The target, a bacterial corrinoid adenosyltransferase: MTDRSRIYTKLGDDGSTGLLFGGRTSKGSLVIDVVGSIDETVTALGAARAVCTDSATASIILTLQRDLFVAAADIAANPRARDKLTPRISLVTAEMVADLESTIDRLMSAKPLRPVFIVPGANQASALLDEARSTARRAERRLSAMTADQHPAINPQVRAYLNRVSDLVFVLARHAAGDDEEPASHDVVGP

The starting binder, a nanobody of 118 residues: ELQLVESGGGLVQAGGSLTVSCAASGRIDDIFMMGWSRQAPGKERELVAVIFSWGSTAYADTVKGRFTISRDNAKNTLYLQMNSLKPEDTAMYYCAASVGGGAGFDYWGQGTQVTVSG

Predicted starting complex, target first:
């Protein structure tokens, strides 16, 4: 690096700063809201990782945080520059979604979930993972508000990815809590 | 909104098999999990099987190995295959769904009666 403290991108040294965002438009506020919700998810996952004592779980969380940055870049990309996006750096791929699904399958095979609704809060790590799941689900809802008709440039793999993130974080929270979670007031809640 | 309609209940001899079905209609895209709960007269409702949106399943110990939950996404239909039925399995069986992943199911069917005679 011969220049002053420039921020590098994984897209090489083309000097793109802010190029992942379009100009100001009414649709820009929807993009900003989704990206902000993804950022909240990354920080909530960071809080969970900071207290996580299981190194395998912490490693999965760190990978999620990194891949969520890829999702944010993909969503925020200038529609006219999408051919410049790089798989797994600024473009969410089907393989990234498959990696999450594989991780969920592995965790479920190792420790199947119990068929019981629980009250979050068994321990600090599981509580923070459940909070992160709530932020991930908010990001999903905000992305869903950007329909394909309104935002034809939105990569469908991003929606699939966010959906799988909330599923994986649910499983991580249950595994982090162990077997002694407090049940909700049974499944009798209903009409 | 989301509607759930069960069918396939009936009278069956102990040791026999029965499949109950649940047709889902309306807003189905946001379902996080579906499941079967049962309630015998005078007893509390019991969650017996669930299937998550990613396809994984979980079973109560009382039915594990005998019951199988499955979902046909093309027909939007949830199934519970019940084998090696016992008189203790006699109950009203309810289909249920959760869209939010909160502390319980958000939507319930009307139920279908399963009666196992000794």
């Amino acid at each position: 690096m011969t220049d002053r403290s420039r921020i590098y991108t994984k897209l090489g040294d083309d000097g793109s700063t802010g190029l992942l965002f379009g100009g100001r438009t009414s649709k820009g506020s929807l993009v900003i809201d989704v990206v902000g919700s993804i950022d909240e998810t990354v920080t909530a996952l960071g809080a969970a990782r900071a207290v996580c004592t299981d190194s395998a779980t912490a490693s999965i969380i760190l990978t999620l945080q990194r891949d969520l940055f890829v999702a944010a870049a993909d969503i925020a990309a200038n529609p006219r520059a999408r051919d410049k996006l790089t798989p797994r750096i600024s473009l969410v791929t089907a393989e990234m979604v498959a990696d999450l699904e594989s991780t969920i399958d592995r965790l479920m095979s190792a420790k199947p979930l119990r068929p019981v609704f629980i009250v979050p809060g068994a321990n600090q790590a599981s509580a923070l993972l459940d909070e992160a799941r709530s932020t991930a689900r908010r990001a999903e809802r905000r992305l869903s508000a950007m329909t394909a008709d309104q935002h034809p440039a939105i990569n469908p793999q991003v929606r699939a990815y966010l959906n799988r993130v909330s599923d994986l974080v649910f499983v991580l929270a249950r595994h982090a809590a162990g077997d002694d979670e407090e049940p909700a007031s049974h499944d009798v809640v209903g009409p | 909104e989301l509607q759930l309609v069960e069918s396939g209940g009936g009278l069956v001899q102990a040791g026999g098999s029965l499949t109950v079905s649940c047709a889902a209609s309306g807003r189905i895209d946001d379902i996080f999990m579906m499941g079967w709960s049962r309630q015998a007269p005078g007893k509390e409702r019991e969650l017996v099987a669930v299937i998550f949106s990613w396809g994984s399943t979980a079973y109560a110990d009382t039915v594990k190995g005998r019951f199988t939950i499955s979902r046909d996404n093309a027909k939007n239909t949830l199934y519970l295959q019940m084998n090696s039925l016992k008189p203790e399995d006699t109950a009203m069986y309810y289909c249920a769904a959760s869209v939010g992943g909160g502390a319980g199911f958000d939507y319930w069917g009307q139920g279908t009666q399963v009666t196992v005679s000794g």

The modelled site combined a loop and neighbouring helices of the target. The loop offered Leu113, Pro115 and Phe117, while the helices placed hydrophobic Ile104, Met108, Phe170 and Val171 beside charged Arg133, Arg137 and Asp167. The nanobody met this surface with its three binding loops, CDR1 to CDR3, and part of its framework. Residues are numbered sequentially along each chain, without an antibody numbering scheme.

All structures and binding outcomes here were computed, and none was measured. A script chose the changes, building each variant on the best design so far, called the parent sequence.

## Variant 1: p.Phe32Asp

In CDR1, Phe32 rested against the target's Arg133 and Phe170. With aspartate in its place, the modelled interface deteriorated sharply. The binder could no longer be placed reliably, leaving its new contacts unknown. A negative charge near an arginine can look attractive, but it probably could not replace the packing of an aromatic ring.

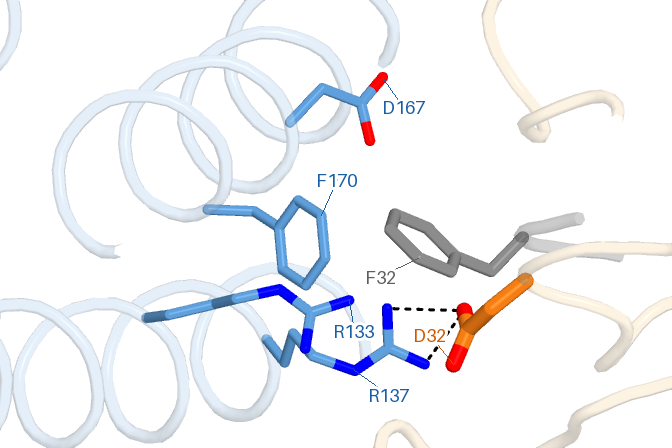
The p.Phe32Asp change, with the old side chain in gray, the new one in orange, and target residues Arg133, Arg137, Asp167 and Phe170 in blue. These views use one predicted model apiece and draw its polar contacts as dashes; the text goes by what most predictions agree on, which may be fewer bonds.

## Variant 2: p.Ala103Ile

Ala103 in CDR3 only grazed the target's Phe117 and Ala184. The isoleucine variant scored about level with the parent sequence and was not kept. The larger side chain brushed the same residues and Ile118, apparently burying too little surface to matter.

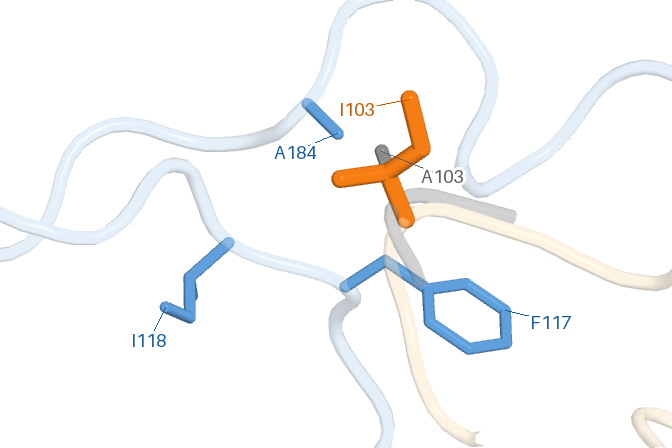
The p.Ala103Ile change beside target residues Phe117, Ile118 and Ala184.

## Variant 3: p.Gly104Lys

The next CDR3 residue, Gly104, made slight contact with the target's Phe117. With lysine there, the nanobody was predicted to bind far more weakly, and no dependable complex emerged. Glycine fits tight spaces and allows backbone angles that other residues resist, and either property may have mattered.

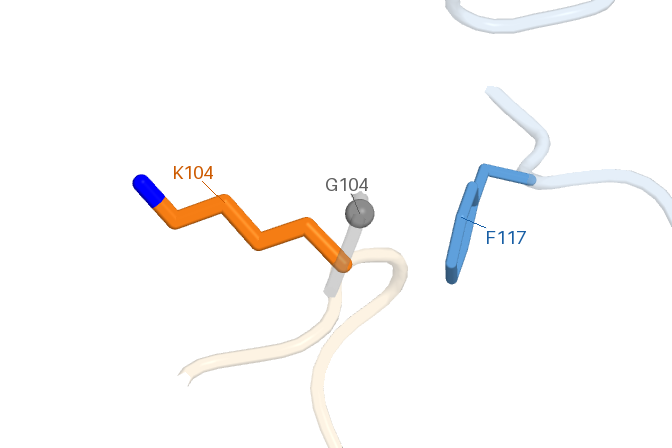
The p.Gly104Lys change beside the target's Phe117.

## Variant 4: p.Gly100Trp

Gly100 in CDR3 lay just within reach of the target's Arg133 and Arg137. Tryptophan left predicted binding essentially unchanged, so the parent sequence stayed. Trp100 made a backbone hydrogen bond to Arg133 and leaned on the target's Arg141. These contacts alone did not explain the lack of a gain.

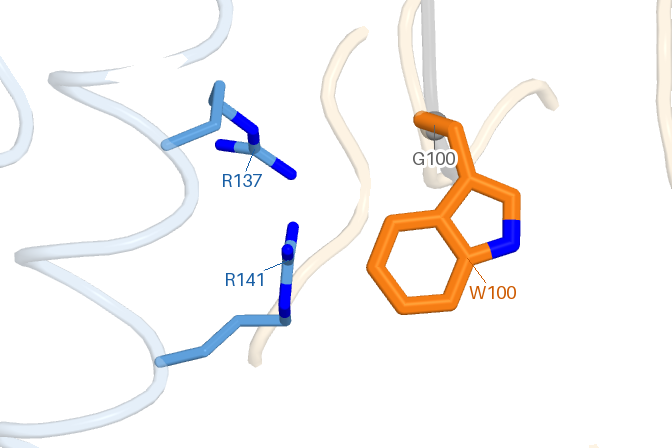
The p.Gly100Trp change with target residues Arg137 and Arg141.

## Variant 5: p.Phe32Leu, p.Gly102Tyr and p.Gly104Pro

This variant replaced the binder's ring against target Arg133 and Phe170, along with two CDR3 glycines that skimmed target Phe117. It scored below the parent sequence, and its placement was too uncertain to read contacts from. Lost aromatic packing or a stiffened loop could have contributed, but no single change could be blamed.

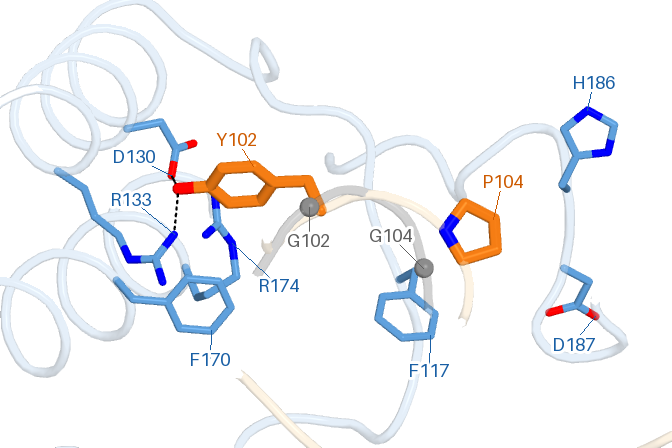
The p.Gly102Tyr and p.Gly104Pro changes among target residues including Phe117, Arg133, Phe170 and Arg174.

## Variant 6: p.Gly104Leu

Leucine put a hydrophobic side chain where the binder's Gly104 had lightly met target Phe117. The result was expected to be a much weaker binder, and the prediction did not settle on a trustworthy arrangement. Since leucine fared like lysine, the trouble was probably bulk or backbone shape more than charge.

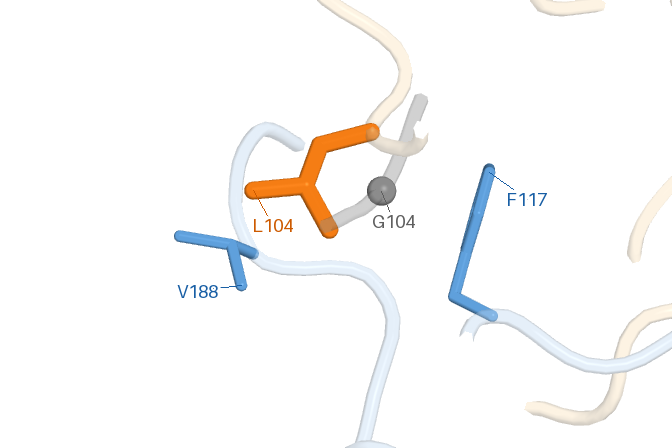
The p.Gly104Leu change with target residues Phe117 and Val188.

## Variant 7: p.Val50Tyr

Val50 in CDR2 sat against Pro115 in the target's loop. The tyrosine variant was far inferior by the score and gave no reliable binding geometry. A compact valine suits close packing on a proline ring, and the much larger tyrosine may have pushed the surfaces apart.

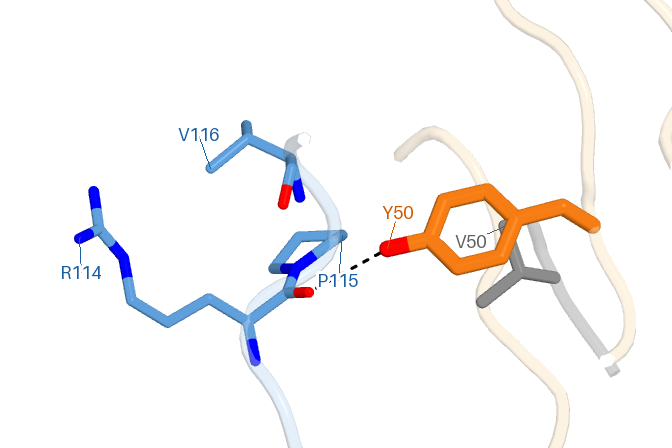
The p.Val50Tyr change near target residues Arg114, Pro115 and Val116.

## Variant 8: p.Ser56Gln

Ser56, also in CDR2, was in contact with the target's Met108. Lengthening it to glutamine weakened predicted binding. The new contacts could not be established, but a longer polar side chain may have been hard to accommodate beside the methionine.

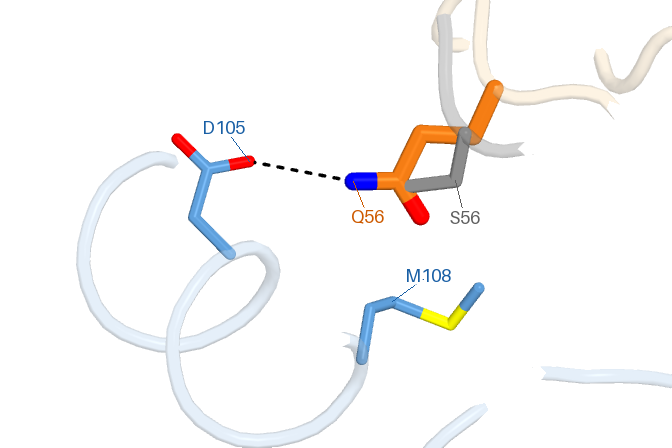
The p.Ser56Gln change with target residues Asp105 and Met108.

## Variant 9: p.Trp54His

The CDR2 residue Trp54 spanned the target's Ile104, Asp167, Phe170 and Val171. With histidine, the modelled interface deteriorated and the binder's position became uncertain. Histidine is aromatic too, but its smaller, more polar ring probably covered this largely hydrophobic patch less well.

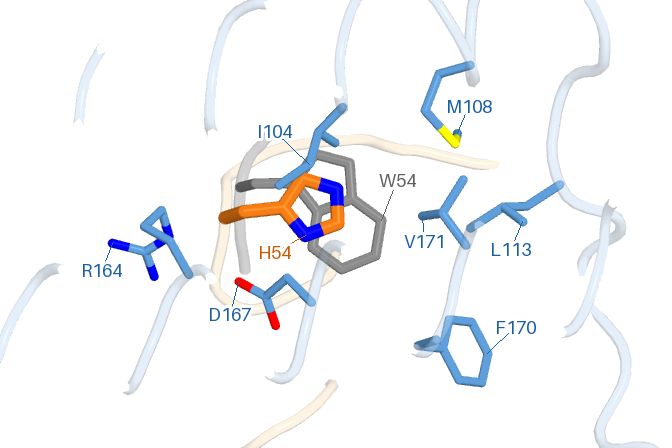
The p.Trp54His change among target residues including Ile104, Asp167, Phe170 and Val171.

## Variant 10: p.Phe32Trp, p.Ser56Val and p.Gly104Val

Each binding loop received a larger residue, at positions that had touched the target's Arg133 and Phe170, Met108 and, faintly, Phe117. The combination scored far below the parent sequence and yielded no credible complex. Losing Gly104 was a plausible cause given the earlier variants, although its effect could not be separated from the other two.

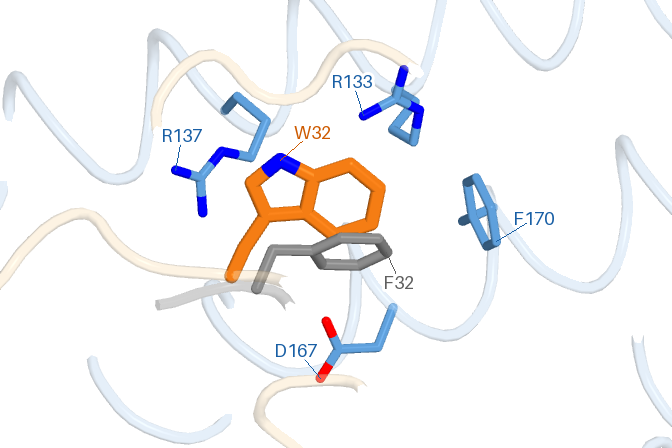
The p.Phe32Trp change with target residues Arg133, Arg137, Asp167 and Phe170.

## Variant 11: p.Trp54Val

Valine kept binder position 54 hydrophobic while removing the rings that lay across target Ile104, Asp167, Phe170 and Val171. Predicted binding fell steeply, and the model offered no contacts worth trusting. Together with the histidine result, this suggested that the patch needed tryptophan's breadth as well as its hydrophobicity.

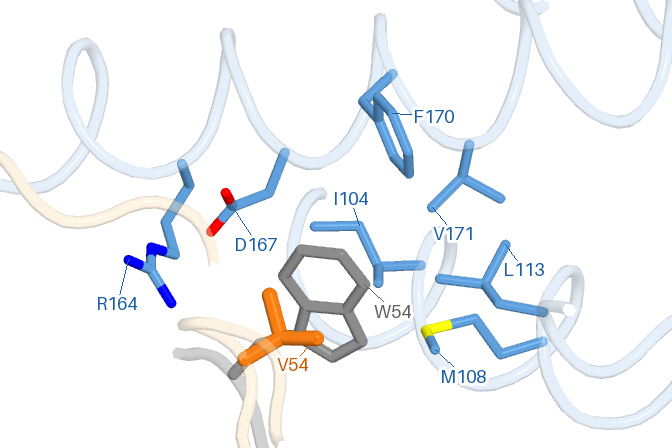
The p.Trp54Val change among target residues including Ile104, Met108, Phe170 and Val171.

## Variant 12: p.Gly104Tyr

Tyrosine introduced an aromatic ring at the binder's Gly104, on the fringe of target Phe117. The variant was predicted to bind much more weakly. With its placement unresolved, there was no evidence of ring stacking. Charged, aliphatic and aromatic replacements had now all done badly, pointing to a need for glycine's small size or flexibility.

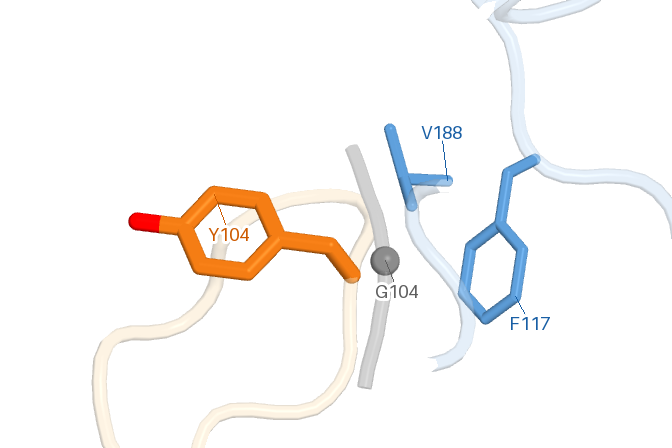
The p.Gly104Tyr change beside target residues Phe117 and Val188.

## Variant 13: p.Tyr59Phe

Tyr59 in CDR2 had only a glancing contact with the target's Pro115. Removing its hydroxyl made no real difference to the score, and the change was not carried forward. Phe59 touched the proline just as lightly, so the hydroxyl seemed to contribute little.

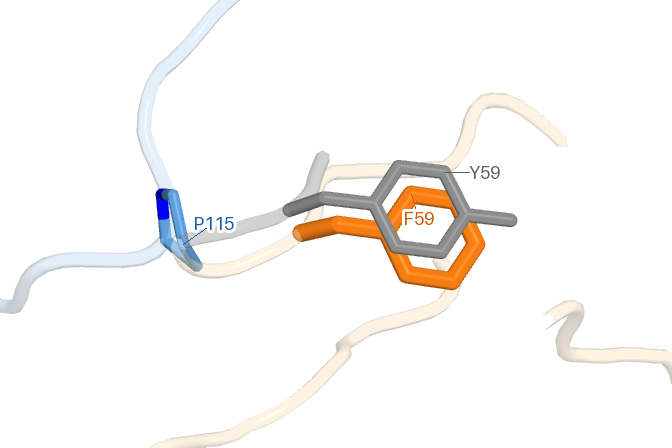
The p.Tyr59Phe change near the target's Pro115.

## Variant 14: p.Gly102Val

Like Gly104, the binder's Gly102 made only marginal contact with target Phe117. With valine, the modelled interface improved, and this variant became the parent sequence.

Val102 nestled against the target's Ile118, Pro120 and Phe170, and its backbone formed a hydrogen bond with the backbone of Ile118. Valine favors extended backbone shapes, so it may have helped align that bond while filling a hydrophobic recess. Two nearby glycines with similar starting contacts had thus responded very differently to replacement.

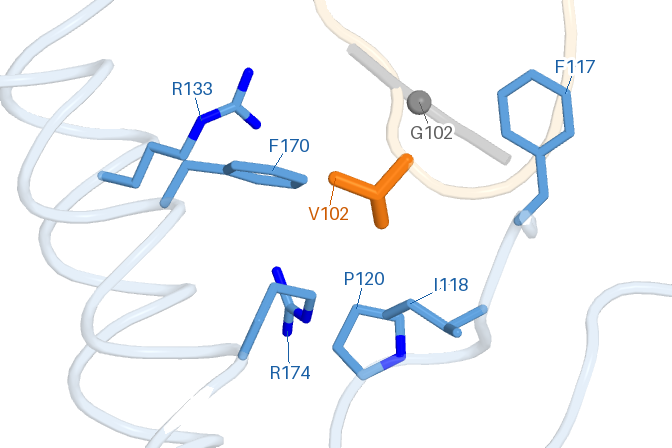
The p.Gly102Val change among target residues including Phe117, Ile118, Pro120 and Phe170.

## Variant 15: p.Ser56Met

With Val102 in place, methionine replaced the binder's Ser56, which lay against target Met108. This variant was far inferior to the new parent sequence by the score. Met56 still lay against Met108, so the contacts did not explain the drop. As glutamine had also scored lower, the position may have had little tolerance for long side chains, polar or not.

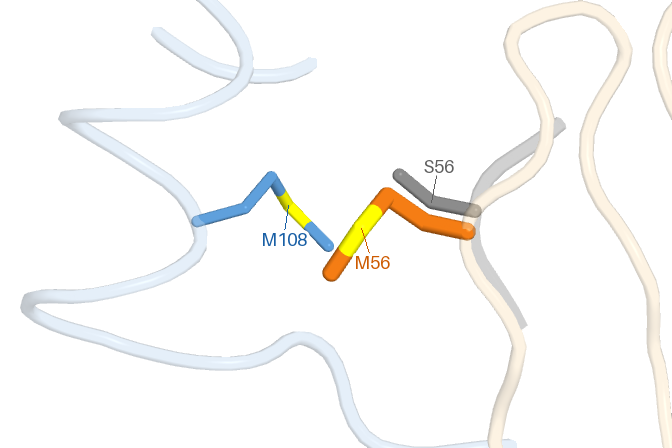
The p.Ser56Met change beside the target's Met108.

## Variant 16: p.Ser53Arg

In the parent sequence, Ser53 of CDR2 formed a hydrogen bond with the target's Asp167. The arginine variant was predicted to bind more tightly, and the change was carried forward alongside Val102.

Arg53 formed salt bridges with the target's Glu140 and Asp167, hydrogen-bonded to Ser166 and the backbone of Asn163, and lay along Asn163 and Asp167. Elsewhere, the binder's Asp30 gained a hydrogen bond to target Asn163, and its Trp108 gained packing against target Val189. The new positive charge also came close to the target's Arg137 and Arg164, but reaching both acidic residues apparently outweighed that repulsion.

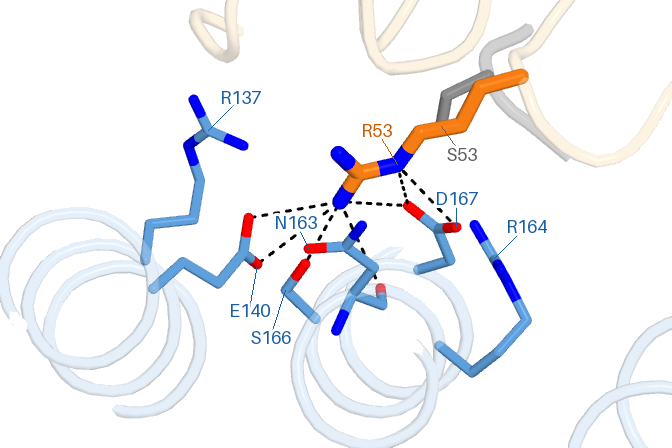
The p.Ser53Arg change with target residues Arg137, Glu140, Asn163, Arg164, Ser166 and Asp167.

## Variant 17: p.Phe52Tyr, p.Val99Glu and p.Gly100Asp

Phe52 in CDR2 pressed against the target's Leu113 and Phe170. In CDR3 of this parent sequence, Val99 and Gly100 made backbone hydrogen bonds to target Arg137 and Arg133, respectively. With all three replaced, the variant scored above the parent sequence and took its place.

Tyr52 kept the same packing partners and Glu99 kept the backbone bond, while Asp100 lost its bond and only brushed Arg133 and Phe170. The binder's Phe32 traded contact with target Arg133 for Asp167, its Ser98 came to rest on target Phe117, and its Arg53 lost the hydrogen bond to target Ser166. The added negative charges may have suited this arginine-rich part of the target, although neither formed a salt bridge. The contacts gave no clear explanation, and none of the three changes could be credited alone.

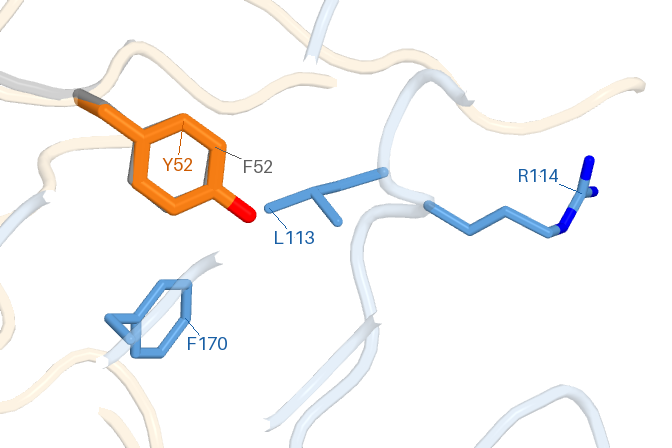
The p.Phe52Tyr change with target residues Leu113, Arg114 and Phe170.

## The resulting design

Variant 17 was the best design overall, carrying p.Phe52Tyr, p.Ser53Arg, p.Val99Glu, p.Gly100Asp and p.Gly102Val. It scored far above the starting nanobody, and its interface was predicted with confidence.

Its sequence: ELQLVESGGGLVQAGGSLTVSCAASGRIDDIFMMGWSRQAPGKERELVAVIYRWGSTAYADTVKGRFTISRDNAKNTLYLQMNSLKPEDTAMYYCAASEDGVAGFDYWGQGTQVTVSG

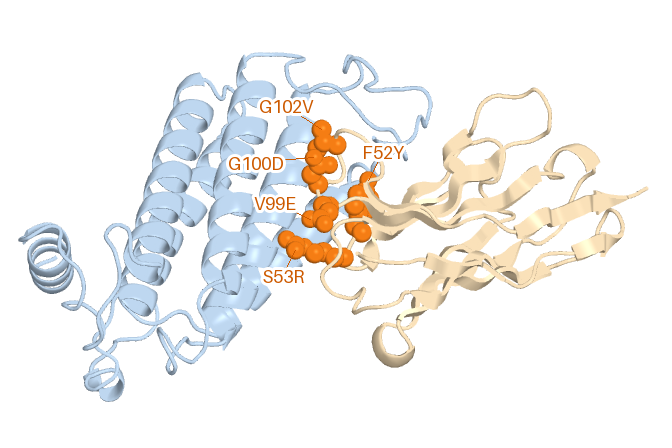
The whole final complex, with the target in pale blue, the binder in pale orange, and side chains that differ from the start as orange spheres.

Against this target, the predictions favored a binder that gathered aromatic side chains around the target's Phe170: phenylalanine at binder position 32, phenylalanine or tyrosine at 52, and a broad tryptophan at 54. They also favored a compact valine at 50 against target Pro115. The binder's Met33, Leu47 and Phe105 covered target Phe117 in the final model, though these positions were never varied.

Two additions were favored individually. One was valine at 102, filling the space by target Ile118 and Pro120 while pairing backbone to backbone. The other was arginine at 53, long enough to bridge target Glu140 and Asp167. Acidic residues at 99 and 100 were supported only as a set with Tyr52, and extra hydrophobic bulk at 100 or 103 brought no predicted benefit.

The predictions argued against replacing the binder's Gly104, shrinking Trp54, lengthening Ser56, or putting a large ring at 50 or an aspartate at 32. They favored keeping those close fits intact and adding side chains where the target offered matching chemistry within reach.